The target is a small nuclear ribonucleoprotein (Sm) from Thermoprotei.

Target sequence: MSLLADVTRRFNAELLNMINKEVRITTSTGTTYQGTLVGIDNSLNVMLVDAVNNRNEKFPRVLIMGHAIIDIVLVQEFVDLREFARYIDKYFPGMVKYVEEANIVQVGNVKVTTAGIEGSGPLAKRVKELFDEFMSKRKT

Starting antibody Fv, with heavy (H:) and light (L:) chains each numbered sequentially: VH: EVQLVQSGAEVKKPGASVKVSCKASGYTFTSYAMHWVRQAPGQGLEWIGGIMPEYDATIYRRKFQGRVTMTADTSTSTVYMELSSLRSEDTAVYYCARAESWSRFYWGQGTLVTVSS VL: DVQVTQSPSSLSASVGDRVTITCRSSQSSQEPSGKPNLSWYLHKPGKAPQLLIYEASTRESGVPDRFSGSGSGTDFTLTISSLQPEDFATYYCMQFDAMPNTFGQGTKVEIK

The two are predicted to dock like this:
Amino acid sequence: MSLLADVTRRFNAELLNMINKEVRITTSTGTTYQGTLVGIDNSLNVMLVDAVNNRNEKFPRVLIMGHAIIDIVLVQEFVDLREFARYIDKYFPGMVKYVEEANIVQVGNVKVTTAGIEGSGPLAKRVKELFDEFMSKRKT
Amino acid sequence: EVQLVQSGAEVKKPGASVKVSCKASGYTFTSYAMHWVRQAPGQGLEWIGGIMPEYDATIYRRKFQGRVTMTADTSTSTVYMELSSLRSEDTAVYYCARAESWSRFYWGQGTLVTVSS
Amino acid sequence: DVQVTQSPSSLSASVGDRVTITCRSSQSSQEPSGKPNLSWYLHKPGKAPQLLIYEASTRESGVPDRFSGSGSGTDFTLTISSLQPEDFATYYCMQFDAMPNTFGQGTKVEIK
Repeated sequence: MSLLADVTRRFNAELLNMINKEVRITTSTGTTYQGTLVGIDNSLNVMLVDAVNNRNEKFPRVLIMGHAIIDIVLVQEFVDLREFARYIDKYFPGMVKYVEEANIVQVGNVKVTTAGIEGSGPLAKRVKELFDEFMSKRKT
Repeated sequence: EVQLVQSGAEVKKPGASVKVSCKASGYTFTSYAMHWVRQAPGQGLEWIGGIMPEYDATIYRRKFQGRVTMTADTSTSTVYMELSSLRSEDTAVYYCARAESWSRFYWGQGTLVTVSS
Repeated sequence: DVQVTQSPSSLSASVGDRVTITCRSSQSSQEPSGKPNLSWYLHKPGKAPQLLIYEASTRESGVPDRFSGSGSGTDFTLTISSLQPEDFATYYCMQFDAMPNTFGQGTKVEIK
């Protein structure tokens, strides 16, 4: 078996590792889609679920034809904010609420989302410090 | 041991304000929120609000928004609750309480506030 | 705001009776660990409330075994297996939802 077959196997493994992850796809028309990648076929046709395009139109499912794809970008890995809530709970006893349906953490009047920290003042500053620590520990 | 010692009973006229103090000891004052709860005669317990002393961060029940102010003095480990524009229905025993972890509260002895003309 | 409702509002019982008090919350609430944010307090006039049960079913240190709590989601129960003279009091459930905290209206347990 040739070296080319080994390289192809590694490439396909990397493609499979993107399954069930959040991706952003740019198409040849300039339309972008962001959603969960659930399938890729041999022609690189891809299926996304819960997709949103660059006009904020939502689609339960979208098939994008491989010949129309410019790039596939793995979006920053999903942060499970329940894990963050457990991490900071000891710093704010009885003050940490995790809202599962929205994947947000509340500490008093400070809100943590995947988009960032909402709130101001010393409490928000401290929560941001702890969030940055949490994120740095996940990368090690 | 955790102790919460509140100021003494108060008698006020309608329209006045009252400021109840709660001095804490036996724990790291700035690490825990302080809650205020009241009980009017013949009524159940009613949560008023809370303060996180380290951050001077407050949350008030909507019913009391605009009439209640909670402050903390970290140098004396004391929390204050001020309730303004008093009415007869504000007659109650006012408790400070600290949540230890989760749903475990340590309570002050209570402060009777009587509003009468 | 979360609404927390107890039933019954009062009851009459004799020493030795089994007493059951229920608590219903308008919203489920859990601490980050996944345990319920529901507690039960005993309250006597002129005294501070006394913690009996936290996390729906965990007995506070020093609380007698006759007190037990159960339930999950929005429906919870406090049971006193054999009522003692010192147990005649008002009982409150509380949902500790990281500000605001919400109390039930109370259940008065009186001597029959």

Every structure and outcome here is a computed prediction, and none was measured.

Round 1. H:Tyr55 rests against target Phe92, Pro122, Leu123 and Arg126. Would changing H:Tyr55 to Arg make the complex more or less stable?

Result: Far less stable, the model predicts. No reliable pose emerges. Arginine probably suits this largely greasy patch poorly, and target Arg126 may repel it.

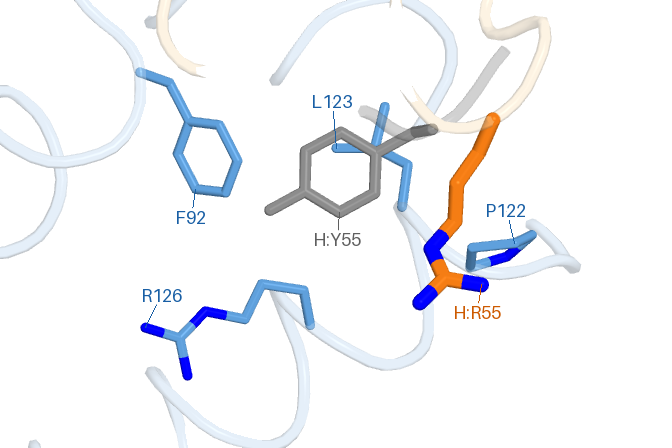
H:Tyr55 to Arg, with the old side chain gray, the new one orange, and target Phe92, Pro122, Leu123 and Arg126 blue. In every panel, a dashed line is a polar contact in that particular model; the text follows the consensus of the predictions, so the two can differ.

Round 2. H:Tyr32 touches target Pro93, while H:Tyr55 covers the Phe92 patch. Should H:Tyr32 to Phe with H:Tyr55 to Trp be avoided?

Result: Yes, predicted binding drops. The pose is uncertain. Tryptophan may be too bulky, but either change could be responsible.

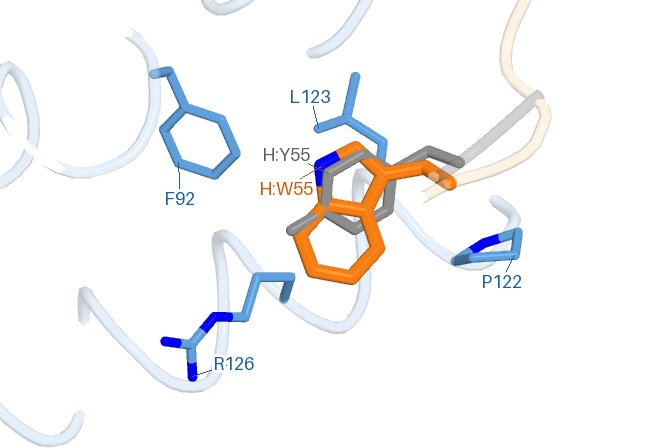
H:Tyr55 to Trp on the earlier pose, with target Phe92, Pro122, Leu123 and Arg126.

Round 3. H:Ala33, in CDR-H1, sits against target Met95. Does the H:Ala33 to Glu variant bind more tightly or more loosely than the running best?

Result: More loosely, by prediction. The model cannot place it confidently, perhaps because burying a charge beside methionine is costly.

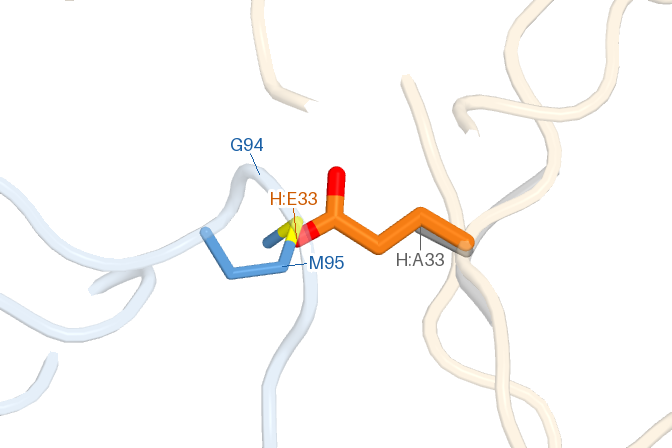
H:Ala33 to Glu on the earlier pose, with target Gly94 and Met95.

Round 4. L:Pro32, in CDR-L1, contacts target Ala85 and Arg86. Would L:Pro32 to Val make the complex more or less stable?

Result: About equally stable in the model. Valine holds no lasting contact, suggesting that the proline's packing is dispensable.

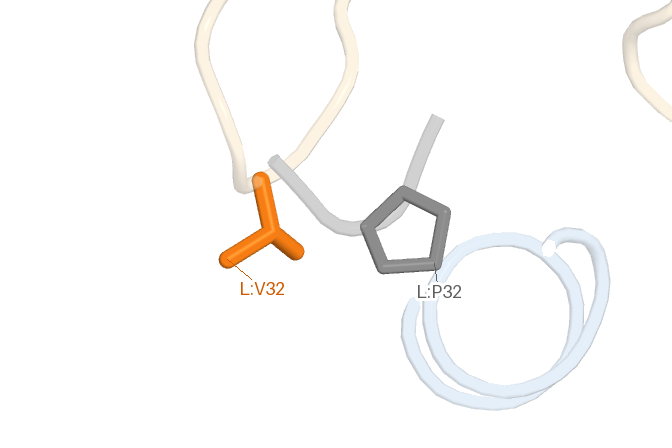
L:Pro32 to Val, with no target residue close enough to draw.

Round 5. H:Glu100 grazes target Pro93, and L:Phe96 lies against target Gly94. Should H:Glu100 to Arg with L:Phe96 to Asn be avoided?

Result: Yes, computed binding weakens. Without a trustworthy pose, contacts cannot explain the loss or assign it to either change.

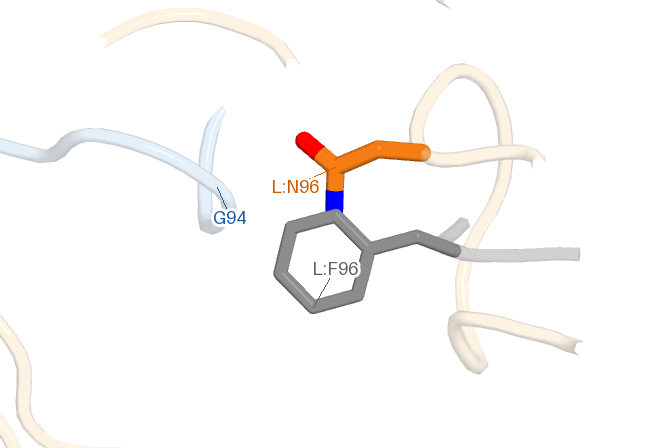
L:Phe96 to Asn, with target Gly94.

Round 6. L:Ala98, in CDR-L3, brushes target Val96 and Lys97. Does L:Ala98 to Glu tighten or loosen binding?

Result: Neither; it is predicted to bind about as well. In a shifted pose, the glutamate forms a salt bridge with target Lys97. H:Trp102 reaches target Val96, and L:Pro32 and L:Asp97 gain backbone hydrogen bonds to target Arg86 and Lys97, respectively. The cost of stripping water from these groups may cancel the gains.

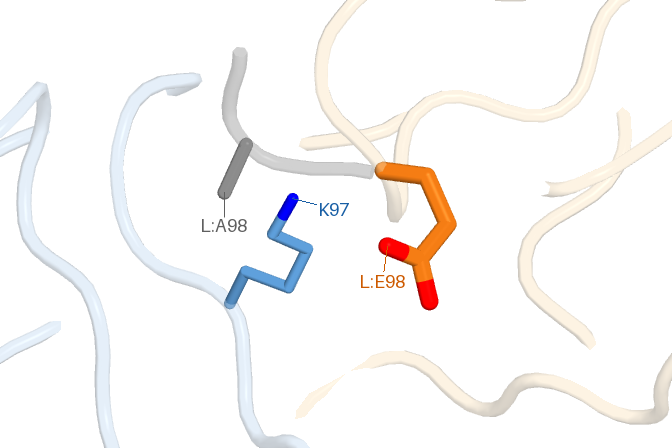
L:Ala98 to Glu, with target Lys97.

Round 7. H:Tyr32 and H:Ala33 meet target Pro93 and Met95, respectively. With H:Tyr32 to Phe and H:Ala33 to Val, would the complex be more or less stable?

Result: Modelled stability is about the same, so the start remains the running best. Valine touches target Phe92 and Met95, while target Pro93 loses H:Phe32 and picks up L:Phe96. These trades may balance out.

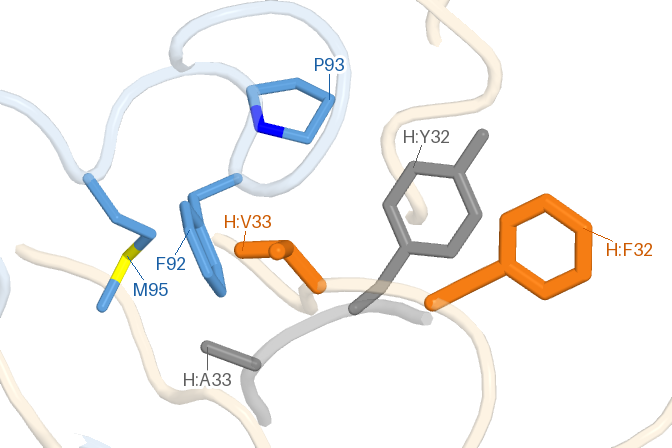
H:Ala33 to Val and H:Tyr32 to Phe, with target Phe92, Pro93 and Met95.

Round 8. L:Ala98 skims target Val96 and Lys97, and L:Met99 leans on target Met95. Should L:Ala98 to Gly with L:Met99 to Ala be avoided?

Result: No, the pair boosts predicted binding and becomes the running best. Glycine makes no steady contact, and alanine just reaches target Lys97. The pose shifts: H:Trp102 leaves target Asp89 for Met95, and L:Phe96 loses its packing on target Gly94. A trimmer CDR-L3 may let the antibody settle more comfortably.

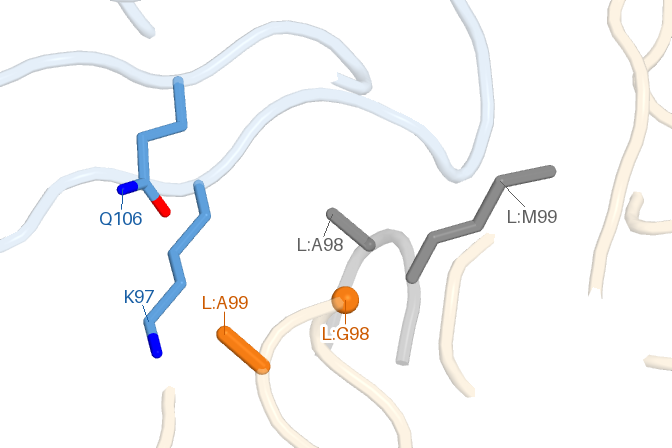
L:Met99 to Ala and L:Ala98 to Gly, with target Lys97 and Gln106.

Round 9. H:His35 lightly touches target Gly94 and Met95, and H:Ala57 abuts target Leu123. Does H:His35 to Met with H:Ala57 to Met give tighter or looser binding than the running best?

Result: Looser, the model says. It finds no convincing pose, and the two long side chains may crowd the interface.

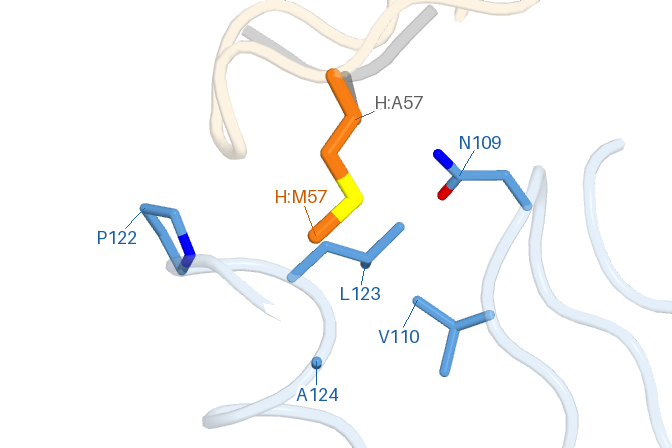
H:Ala57 to Met on the earlier pose, with target Asn109, Val110, Pro122, Leu123 and Ala124.

Round 10. H:Trp102, in CDR-H3, covers target Gly94, Met95 and Val96, hydrogen bonding to the Val96 backbone. Would H:Trp102 to Arg make the complex more or less stable?

Result: More stable by prediction, and the change is kept. Arginine nestles against target Asp89 in a salt bridge. As the pose shifts, H:His35 hydrogen bonds to the target Pro93 backbone and presses on Gly94 and Met95, while H:Tyr32, H:Ala57 and L:Pro32 lose packing. Both arginine's broad, charged tip and the new seating may contribute.

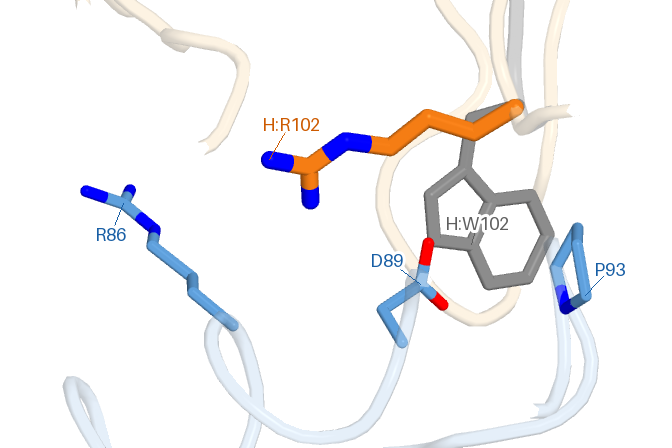
H:Trp102 to Arg, with target Arg86, Asp89 and Pro93.

Round 11. L:Phe96 and L:Asn101 now both touch target Gly94, the asparagine hydrogen bonding to its backbone. Should L:Phe96 to Gln with L:Asn101 to Leu be avoided?

Result: No, computed binding improves, and both carry forward. Glutamine hydrogen bonds to target Asp89, leucine only grazes Gly94, and H:Arg102 gains contact with target Lys90. Another polar partner for Asp89 plausibly helps, though neither change is tested alone.

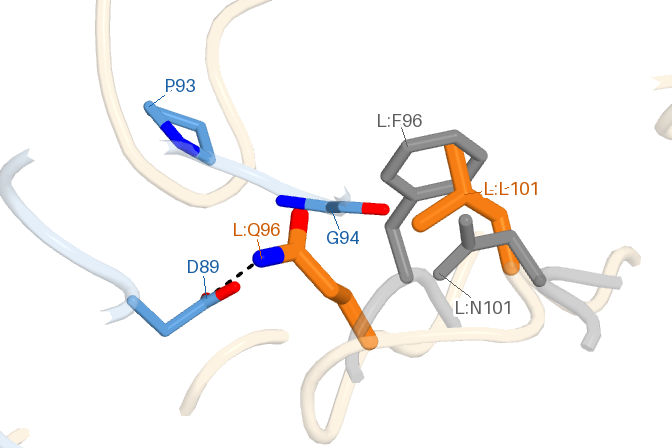
L:Phe96 to Gln and L:Asn101 to Leu, with target Asp89, Pro93 and Gly94.

Round 12. H:His35 holds the target loop from Pro93 to Met95, while L:Glu31 has no regular partner. Does H:His35 to Val with L:Glu31 to Asp tighten or loosen binding?

Result: Neither; predicted binding is similar, and the running best stands. Neither new residue steadily engages the target, and H:Arg102 loses its salt bridge and packing. New contacts may compensate: H:Ser101 with target Lys90, L:Pro32 with target Tyr87, and L:Gln96 packing against target Asp89.

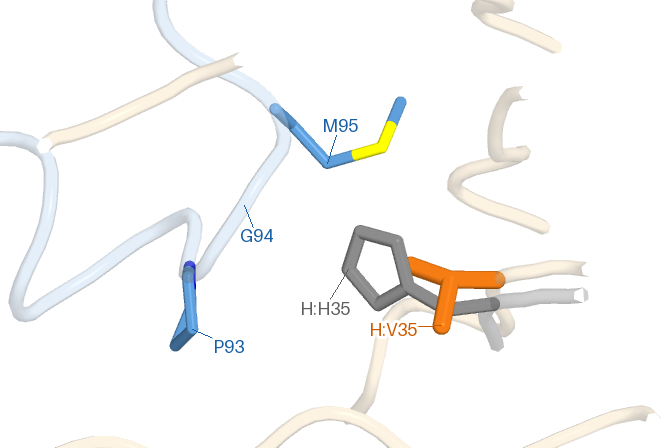
H:His35 to Val, with target Pro93, Gly94 and Met95.

Round 13. H:Arg102 lies along target Asp89 and Lys90, pairing with the aspartate's charge. Would H:Arg102 to Lys leave the complex more or less stable?

Result: Less stable, as modelled. Lysine keeps the packing and salt bridge, so the contacts do not explain the drop. Arginine's flat guanidinium group may offer better hydrogen bond geometry.

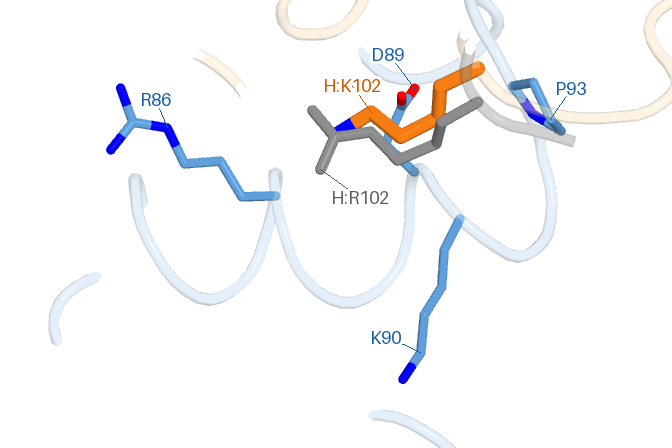
H:Arg102 to Lys, with target Arg86, Asp89, Lys90 and Pro93.

Round 14. H:Gly50, in CDR-H2, just reaches target Met95, and L:Glu31 makes no lasting contact. Should H:Gly50 to Pro with L:Glu31 to His be avoided?

Result: Yes, predicted binding falls sharply. No dependable pose remains. Rigid proline may distort the backbone, although the histidine cannot be ruled out.

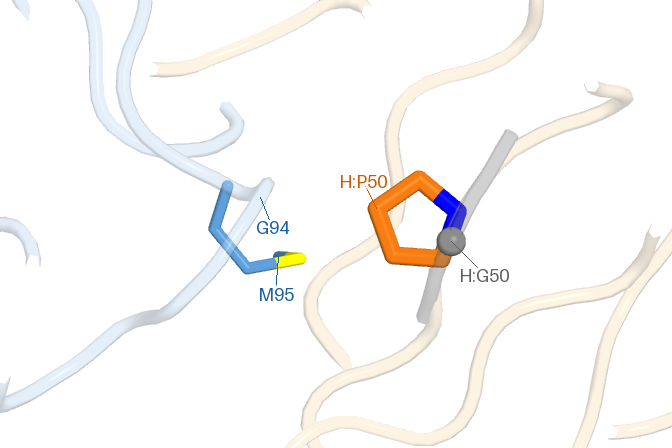
H:Gly50 to Pro, with target Gly94 and Met95.

Round 15. H:Tyr55 spans target Phe92, Pro122 and Leu123, while L:Ser29 has no steady partner. Does H:Tyr55 to Val with L:Ser29 to Met give tighter or looser binding?

Result: Far looser, by prediction. Valine keeps target Phe92 and Leu123 but misses Pro122, and methionine brushes target Arg86. H:Arg102 loses its salt bridge and its contact with target Lys90. The tyrosine ring may help position the wider interface.

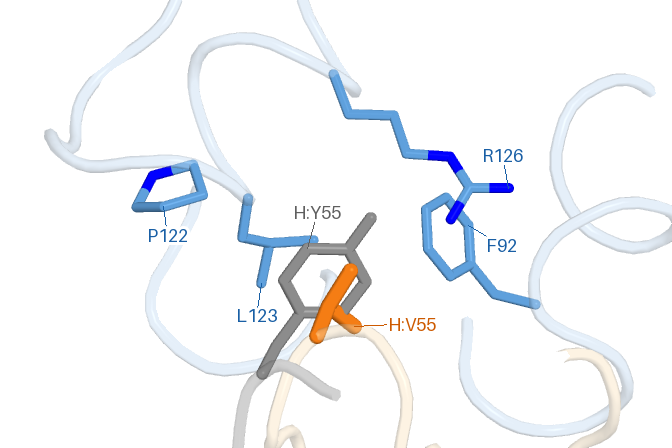
H:Tyr55 to Val, with target Phe92, Pro122, Leu123 and Arg126.

Round 16. L:Pro36, in CDR-L1, has no consistent target contact. Would L:Pro36 to Tyr make the complex more or less stable?

Result: More stable in the model, and the change is kept. Tyrosine makes no steady contact either, so any benefit is presumably indirect, perhaps through loop shape.

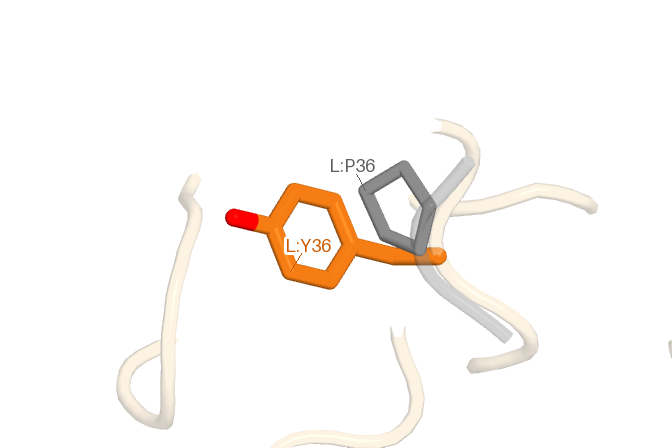
L:Pro36 to Tyr, with no target residue close enough to draw.

The best design overall combines rounds 8, 10, 11 and 16, and is predicted to bind far better than the start: VH: EVQLVQSGAEVKKPGASVKVSCKASGYTFTSYAMHWVRQAPGQGLEWIGGIMPEYDATIYRRKFQGRVTMTADTSTSTVYMELSSLRSEDTAVYYCARAESRSRFYWGQGTLVTVSS VL: DVQVTQSPSSLSASVGDRVTITCRSSQSSQEPSGKYNLSWYLHKPGKAPQLLIYEASTRESGVPDRFSGSGSGTDFTLTISSLQPEDFATYYCMQQDGAPLTFGQGTKVEIK

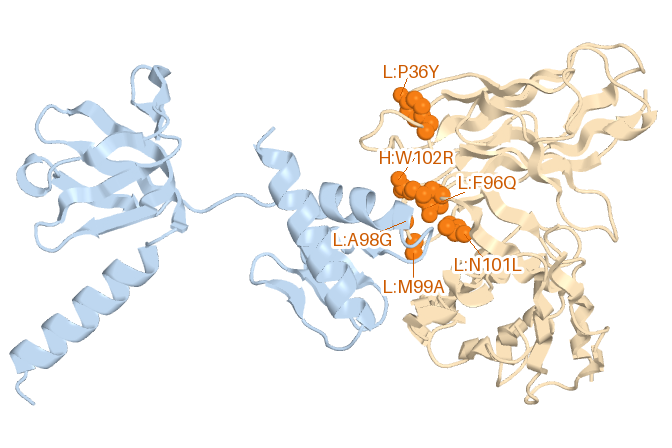
The final complex, with the target pale blue, the binder pale orange and the changed side chains as orange spheres.

The predictions favor a binder that surrounds the target's Phe92 to Met95 loop with nonpolar side chains. H:Ala33, H:Met52 and H:Ile59 meet target Met95, H:Ala99 meets Pro93, and H:Tyr55 covers Phe92, Pro122 and Leu123. H:His35 adds a hydrogen bond to the loop's backbone, though it appears replaceable.

Along the neighboring target helix, they favor polar partners: H:Arg102 and L:Gln96 for target Asp89, and L:Asp97 for target Arg86. They also prefer the small pair L:Gly98 and L:Ala99, whose alanine ends up bonded backbone to backbone with target Val96, along with L:Tyr36 and, in company with the glutamine, L:Leu101.

They argue against replacing H:Tyr55, putting glutamate at H:33 or using lysine at H:102. Proline at H:50 and methionines at H:35 and H:57 are suspect too, though tested only in paired changes. A new salt bridge alone does not guarantee better predicted binding.